# Side-chain swaps in a minibinder against a DUF6705 protein

The target was a DUF6705 domain-containing protein from Flavobacteriales.

Target sequence: MKSIFLTLLLFVSTFFNAQTVDIKSPNIPADMPAGSYIKDIDGDFDKFTGTWVWNNGGQNVTFKIQKVTRYLDPEFNNYSDFVIGDYSYTNNRIIIVNTINTTTDPNPDFHPMFSAWPTDNKLEFTFKDVIIQKDDCIAVFEFLPGTTTQMKLILKNRGGIKGVLVPEGGSIDVPQTNPDFTIPNNIILTKQ

Starting binder: DDEERKKNGRRRRRLIELLGRLDSNQGDDEEVKERIAEQMRKILEKSGVSDEVIELFLELIEEALRLKNKDPEEYENYRDRVYQMLEVIFKKN

Predicted complex (target, then binder):
């Protein structure tokens, strides 16, 4: 009885220590209790969501940005808000790449774009160039001054690294990624 | 094997999330930076990454944060190195 009561008390205490924290908080604990929720309390992701389009001649680039709320991380047993993104590129009526609406699963592993760190007018995503399978590039979406309907997109590559130690032992140099992307860069997107 | 690859994908994404939070924190609170770095260390340890590789990873992050407002071009170079290091650590074949 005493052991079971102490176990139940510890379990209850752990459960009630779960907390909801603002995703922008500078004081998010590194080891959050199970059941905690890192939440976009102010709705800072909301203005970036939707469909964003660039047209130039016969070219179309479309991004679809979606907010995911209270998503459970099964390894860390906590919840978080984030955004996922998908994109398409059409040139002269030929679809070159399209990930939009290819899945309804909000798991960020199934999308080429992920972000969990909102700022006031700028949102940085990890970006995968799907055609050339170039992972972990950066896509930066930033509102033009004085507007809520236009954003500039800048795609950024990764640099090379030297002396990366590998799990098998020893070290390798990781070369720089190919600098080109398969979609237009430095473009202005308009909310649809 | 597929389950291990999915676990590595979640761990890599969690590290990327922590990097984004560390980078987006506008305060220069060293205690907050240390707490986030310790969480990244724990994730890397769970992933079987050696202490030497963990220390290199954390050193790259610390240098990137130092450069953020002082040398934006070099900051982006260090940040890109961190992301590429994650790819090597969690590489799927």
């Amino acid at each position: 009885m005493k052991s079971i009561f102490l176990t139940l008390l510890l379990f209850v205490s752990t459960f009630f220590n779960a907390q909801t924290v603002d995703i922008k908080s500078p004081n998010i604990p590194a080891d959050m209790p199970a059941g905690s929720y890192i939440k976009d309390i102010d709705g800072d992701f909301d203005k970036f969501t939707g469909t964003w389009v660039w047209n130039n001649g016969g070219q179309n680039v479309t991004f679809k940005i979606q907010k995911v709320t209270r998503y459970l991380d099964p390894e860390f047993n906590n919840y978080s808000d984030f955004v996922i993104g998908d994109y398409s590129y059409t040139n002269n009526r030929i679809i070159i790449v399209n990930t939009i609406n290819t899945t309804t699963d909000p798991n960020p592993d199934f999308h080429p774009m992920f972000s969990a760190w909102p700022t006031d007018n700028k949102l940085e995503f990890t970006f995968k160039d799907v055609i050339i399978q170039k992972d972990d590039c950066i896509a930066v979406f930033e509102f033009l001054p004085g507007t809520t309907t236009q954003m500039k997109l800048i795609l950024k590559n990764r640099g090379g690294i030297k002396g990366v130690l590998v799990p098998e032992g020893g070290s390798i140099d990781v070369p720089q990624t190919n600098p080109d992307f398969t979609i237009p860069n430095n473009i202005i997107l308009t909310k649809q | 094997d597929d389950e291990e690859r999915k676990k590595n994908g979640r761990r890599r994404r969690r590290l990327i999330e922590l990097l984004g939070r560390l980078d987006s924190n506008q305060g220069d609170d060293e205690e907050v930076k240390e707490r986030i770095a310790e969480q990244m260390r724990k994730i890397l340890e769970k992933s079987g990454v050696s202490d030497e590789v963990i220390e290199l990873f954390l050193e790259l992050i610390e240098e990137a944060l130092r450069l953020k407002n002082k040398d934006p071009e070099e900051y982006e170079n260090y940040r890109d190195r961190v992301y590429q290091m994650l790819e090597v650590i969690f590489k799927k074949n």

All structures and binding outcomes here were computed predictions, not measurements.

## 1. R13H, V53T and N77D

The predicted effect of R13H, V53T and N77D on binding was favorable, and the variant became the running best. The starting binder had no reliable placement on the target. Now His13, in helix 1, lay against the target's Pro108, Asp109 and Phe114 and hydrogen-bonded to Asp109. Thr53, in helix 3, hydrogen-bonded to the target backbone at Val166 and Pro167, which valine's side chain cannot do. Asp77, in helix 4, only grazed the target's Ile161.

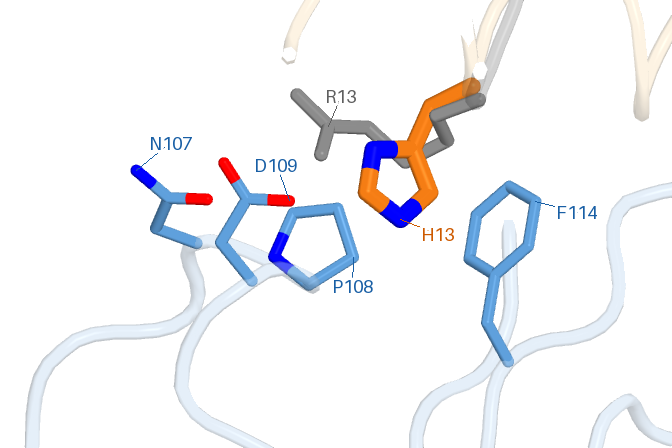
R13H near the target's Pro108, Asp109 and Phe114, with the old side chain gray, the new one orange and target residues blue. The close-ups each come from a single predicted structure, whose polar contacts are dashed; some don't hold up in repeat predictions, and the text doesn't count them.

## 2. E17D, K46R and D80R

In silico, the E17D/K46R/D80R variant's affinity fell far below the running best, and it was discarded. It could not be placed reliably. Previously, Glu17 (helix 1) had touched the target's Ala116, while Lys46 (helix 2) and Asp80 (helix 4) had formed salt bridges with the target's Glu75 and Arg158, respectively. An arginine at 80 may have repelled Arg158.

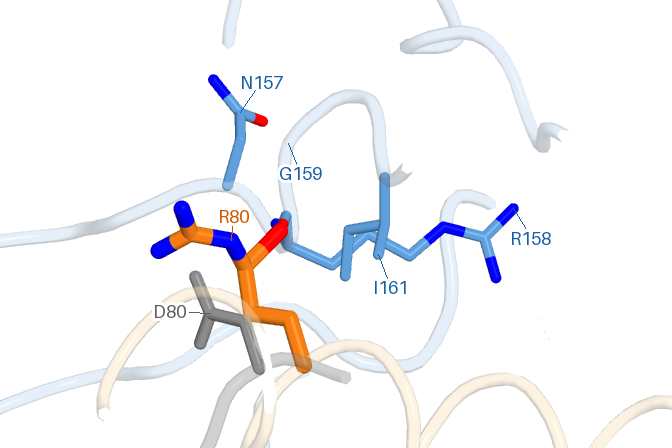
D80R beside the target's Arg158, Gly159 and Ile161.

## 3. R11E and Q26N

R11E with Q26N was predicted to be strongly affinity-reducing, and the pair was dropped. Again, no dependable complex emerged. Arg11, in helix 1, had paired with the target's Glu75, which a glutamate would tend to repel. Gln26, in a binder loop, had hydrogen-bonded to the target backbone at Lys24 and Ser25, possibly beyond asparagine's reach.

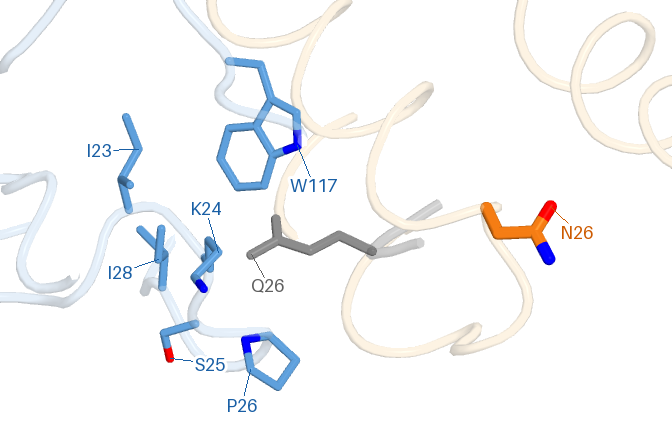
Q26N, laid onto the earlier design's pose, near the target's Lys24, Ser25, Pro26 and Trp117.

## 4. R14K and Y83H

The computed effect of R14K and Y83H on binding was favorable, and both were kept. In helix 1, Arg14 had merely brushed the target's Ile38 and Asp73, whereas Lys14 rested against Phe76. In helix 4, His83 preserved tyrosine's contact with the target's Arg158, and neighboring Gln84 gained a hydrogen bond to the backbone of the target's Gly159. Either swap could have been responsible.

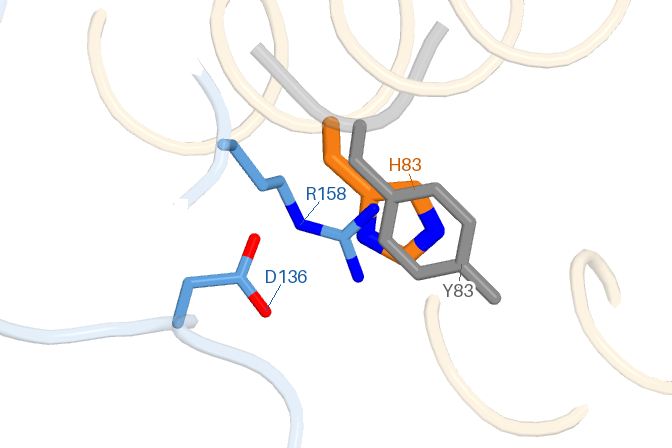
Y83H beside the target's Asp136 and Arg158.

## 5. R10L and K92R

The R10L/K92R variant's modelled affinity improved greatly over the running best, which it replaced. Arg10, in helix 1, had touched the target's Pro74. Leu10 instead settled against Tyr71 and Asp73, where the aromatic ring plausibly suited a nonpolar neighbor. In the binder's tail, Arg92 formed a salt bridge with the target's Asp109, whereas lysine had held no lasting contact. The whole binder also shifted, pairing its Arg5 and Lys6 with the target's Asp109 and Asp105, so the gain may have been spread widely.

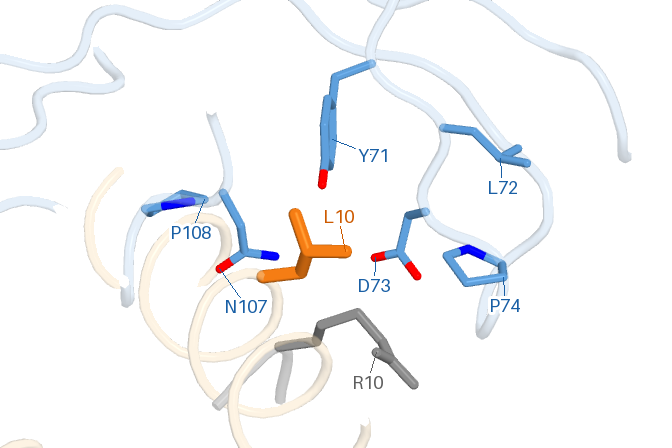
R10L near the target's Tyr71, Asp73 and Pro74.

## 6. L10Y, L56F and D80F

L10Y, L56F and D80F together were predicted to be affinity-reducing and were set aside. Tyr10 kept leucine's partners and added the target's Pro74, while Phe56, in helix 3, still touched the target's Leu165. Phe80 spread across the target's Ile138, Lys156 and Arg158 but gave up the salt bridge. The binder's Lys14 also lost its bridge to the target's Asp73. Larger rings evidently did not guarantee a better fit.

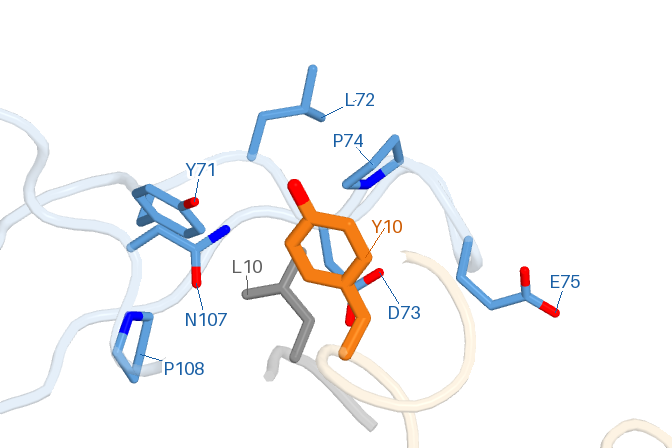
L10Y near the target's Tyr71, Asp73 and Pro74.

## 7. R35F and H83Y

The modelled effect of R35F and H83Y on binding was detrimental, so neither was retained. Arg35, in helix 2, had hydrogen-bonded to the backbone of the target's Pro26. Phenylalanine traded this for packing against Asn27, Ile28 and Pro29. Tyr83 still touched the target's Arg158 but lacked the hydrogen bond histidine had by then formed. Losing these polar links may have outweighed the added packing.

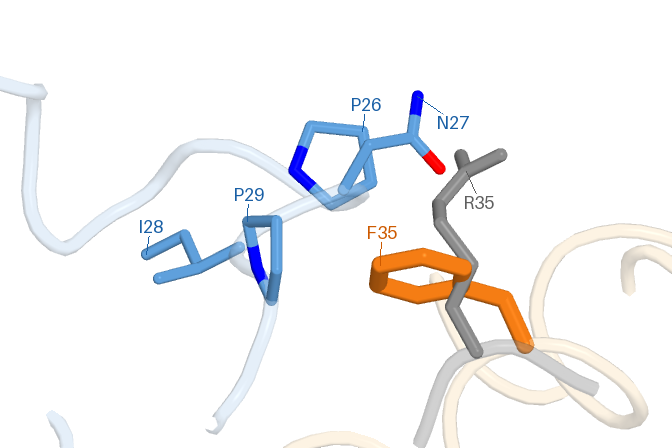
R35F beside the target's Pro26, Asn27, Ile28 and Pro29.

## 8. R79H and D80N

In silico, the R79H/D80N variant's affinity was on par with the running best, which stayed in place. In helix 4, replacing Arg79 removed a salt bridge to the target's Glu124 but also a like-charge approach to Arg158. Asn80 replaced aspartate's bridge to the target's Arg158 with hydrogen bonds to that residue's side chain and backbone. Gains and losses may have cancelled.

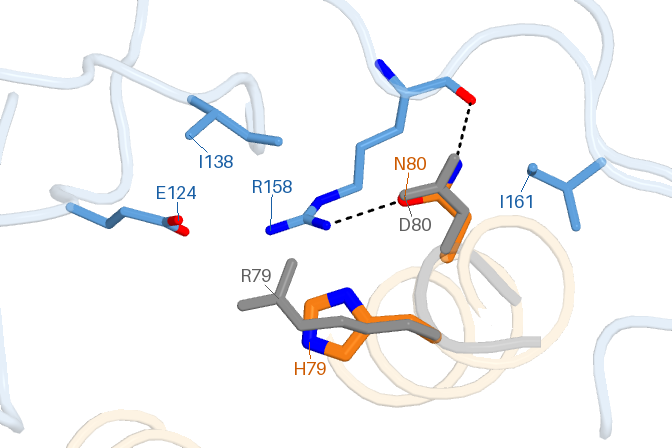
R79H and D80N near the target's Glu124 and Arg158.

## 9. L10F and Q84I

L10F with Q84I was computed to be strongly affinity-reducing, and the variant was rejected. Phe10 kept leucine's contacts and reached the target's Pro108, while the binder's Lys6 lost hold of the target's Asn107. In helix 4, Gln84 had hydrogen-bonded to the target's Asp136 and the Gly159 backbone. Ile84 offered only nonpolar contact with Ile161, Val164 and Val174. Bulk at 10, lost polarity at 84, or both could explain the drop.

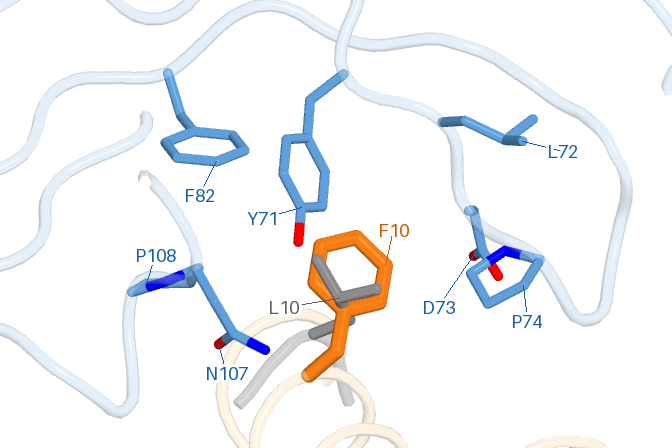
L10F among the target's Tyr71, Asp73, Asn107 and Pro108.

## 10. R11N and T53I

The predicted effect of R11N and T53I on binding was detrimental, and the running best stood. Asn11 only skimmed the target's Glu75, where arginine had formed a salt bridge. Ile53 touched the target's Val166 but had no hydroxyl to bond with its backbone. The binder's Lys7 picked up a bridge to that same Glu75, apparently without making up the difference.

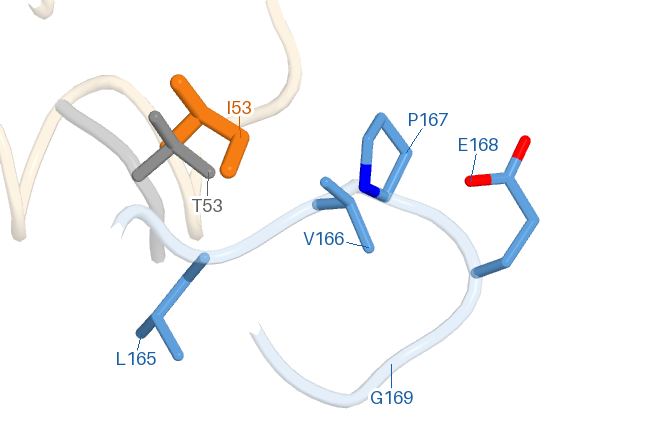
T53I beside the target's Val166, Pro167 and Glu168.

## 11. K7T and Q26T

The K7T/Q26T variant's computed affinity declined relative to the running best, and it was discarded. Lys7, in helix 1, had only a marginal contact with the target's Glu75, while Gln26 had bonded to the target's Lys24 backbone and touched Pro26. Neither threonine engaged the target consistently. As with asparagine earlier, the side chain at 26 may have been too short.

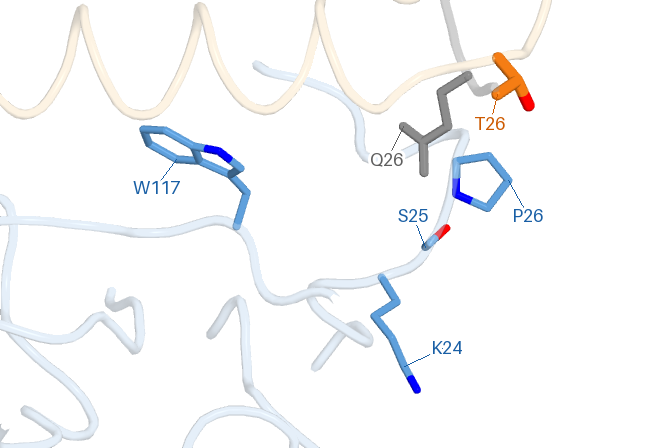
Q26T near the target's Lys24, Ser25 and Pro26.

## 12. R5E, H13K and N93R

R5E, H13K and N93R were predicted to be strongly affinity-reducing as a set, and none was kept. Arg5, in helix 1, had bridged to the target's Asp109 and lain against Phe110. Glu5 did neither, consistent with charge repulsion. Lys13 retained the target's Pro108 and Phe114 but lost histidine's contacts with Phe82 and Ala116. The binder's terminal residue, 93, remained peripheral as either asparagine or arginine.

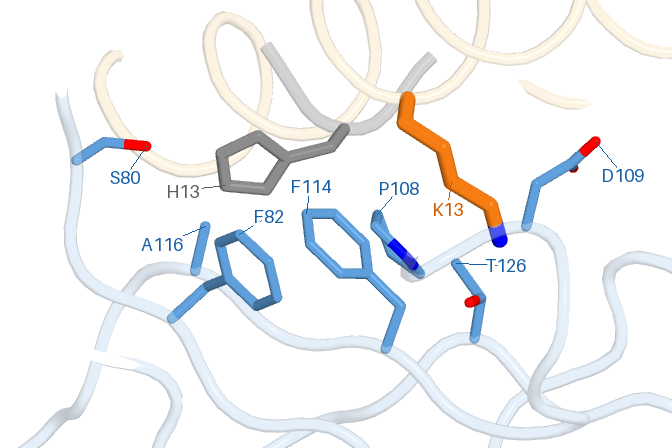
H13K among the target's Phe82, Pro108, Phe114 and Ala116.

## 13. V32T, R81A and V88K

The modelled effect of V32T, R81A and V88K on binding was favorable, making this variant the running best. Thr32, in helix 2, touched the target's Pro26 less than valine had. In helix 4, Ala81 kept arginine's contact with the target's Ile161, and Lys88 retained Val166 but lost Val164 and Ile172. These contacts did not explain the gain, although a new hydrogen bond from the binder's Thr53 to the target's Glu168 may have contributed.

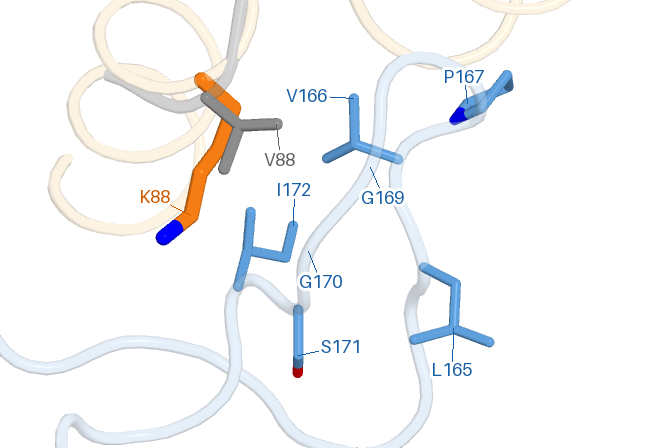
V88K near the target's Val166 and Ile172.

## 14. I16V and I43V

In silico, the I16V/I43V variant's affinity matched the running best, which was retained. Val16 (helix 1) and Val43 (helix 2) still met the target's Phe114 and Phe76, respectively. The slightly smaller nonpolar side chains seemed sufficient for these rings.

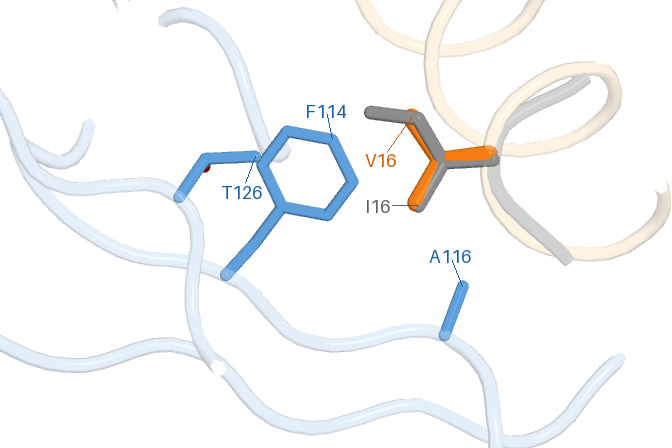
I16V beside the target's Phe114.

## 15. Q39M, S50H and Q84L

Q39M, S50H and Q84L were computed to be affinity-reducing in combination and were dropped. Met39, in helix 2, kept contact with the target's Ala30 but lost glutamine's hydrogen bond to the Ile28 backbone. His50, in a binder loop, leaned on the target's Glu168, which serine had just grazed. Leu84 touched the target's Asp136 and Arg158 but forfeited backbone bonds to Gly159 and Ile172. Both glutamines had probably been useful for their amide groups.

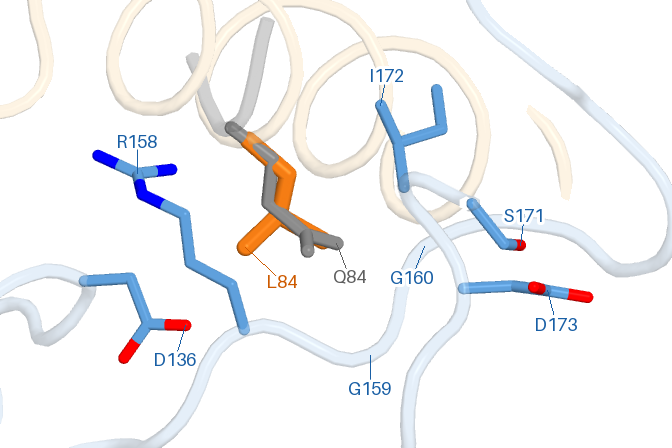
Q84L near the target's Asp136, Arg158, Gly159 and Ile172.

## 16. K46S, R79K and D80G

The predicted effect of K46S, R79K and D80G on binding was neutral, and they were not adopted. Ser46 largely withdrew from the target's Glu75 and Phe76, while Lys79 and Gly80 gave up the bridges to the target's Glu124 and Arg158. These pairings appeared dispensable together, perhaps because the like-charge approach at 79 also vanished.

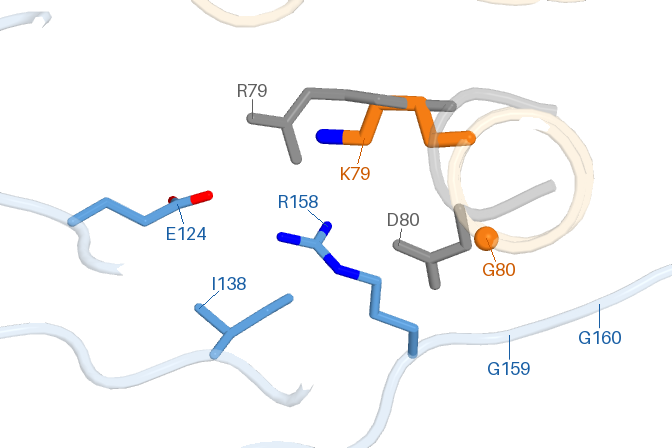
R79K and D80G near the target's Glu124, Arg158 and Gly159.

## What the predictions favored

The best design was variant 13, which combined the swaps from variants 1, 4, 5 and 13. It formed a confidently modelled interface and was predicted to bind far better than the start.

Final binder: DDEERKKNGLRRHKLIELLGRLDSNQGDDEETKERIAEQMRKILEKSGVSDETIELFLELIEEALRLKNKDPEEYEDYRDAVHQMLEKIFKRN

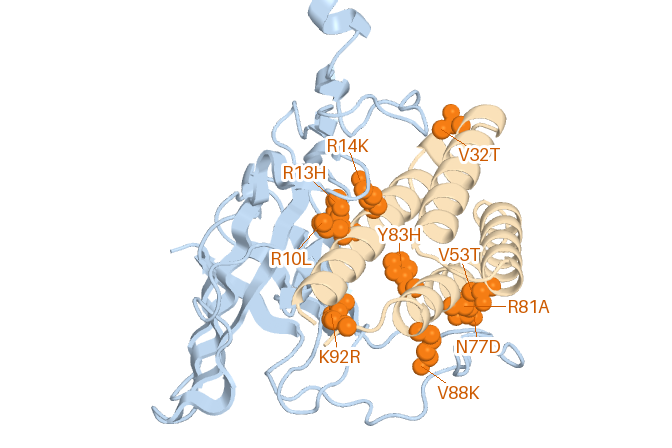
The final complex, with the target pale blue, the binder pale orange and side chains that differ from the start as orange spheres.

Because swaps always came in groups, each positional preference remained an inference. In helix 1, the predictions favored positive side chains at 5, 6, 11 and 14, facing the target's Asp109, Asp105, Glu75 and Asp73, respectively. Alongside these, they favored leucine at 10 against the target's Tyr71 and histidine at 13 against its Phe82 and Phe114. Isoleucine or valine served at 16 and 43.

Elsewhere, they favored hydrogen-bonding side chains along the target's loops: the binder's Gln26, Arg35 and Gln39 at target residues 24–28, and its Thr53, His83 and Gln84 at target residues 158–172. Binder position 79 tolerated histidine or lysine, and position 80 tolerated asparagine or glycine, although variants with arginine or phenylalanine at 80 fared worse.

The predictions argued against acidic residues at binder positions 5 and 11, aromatic rings at 10, shorter side chains at 26, and nonpolar replacements for the hydrogen-bonding residues at 35, 39, 53 and 84.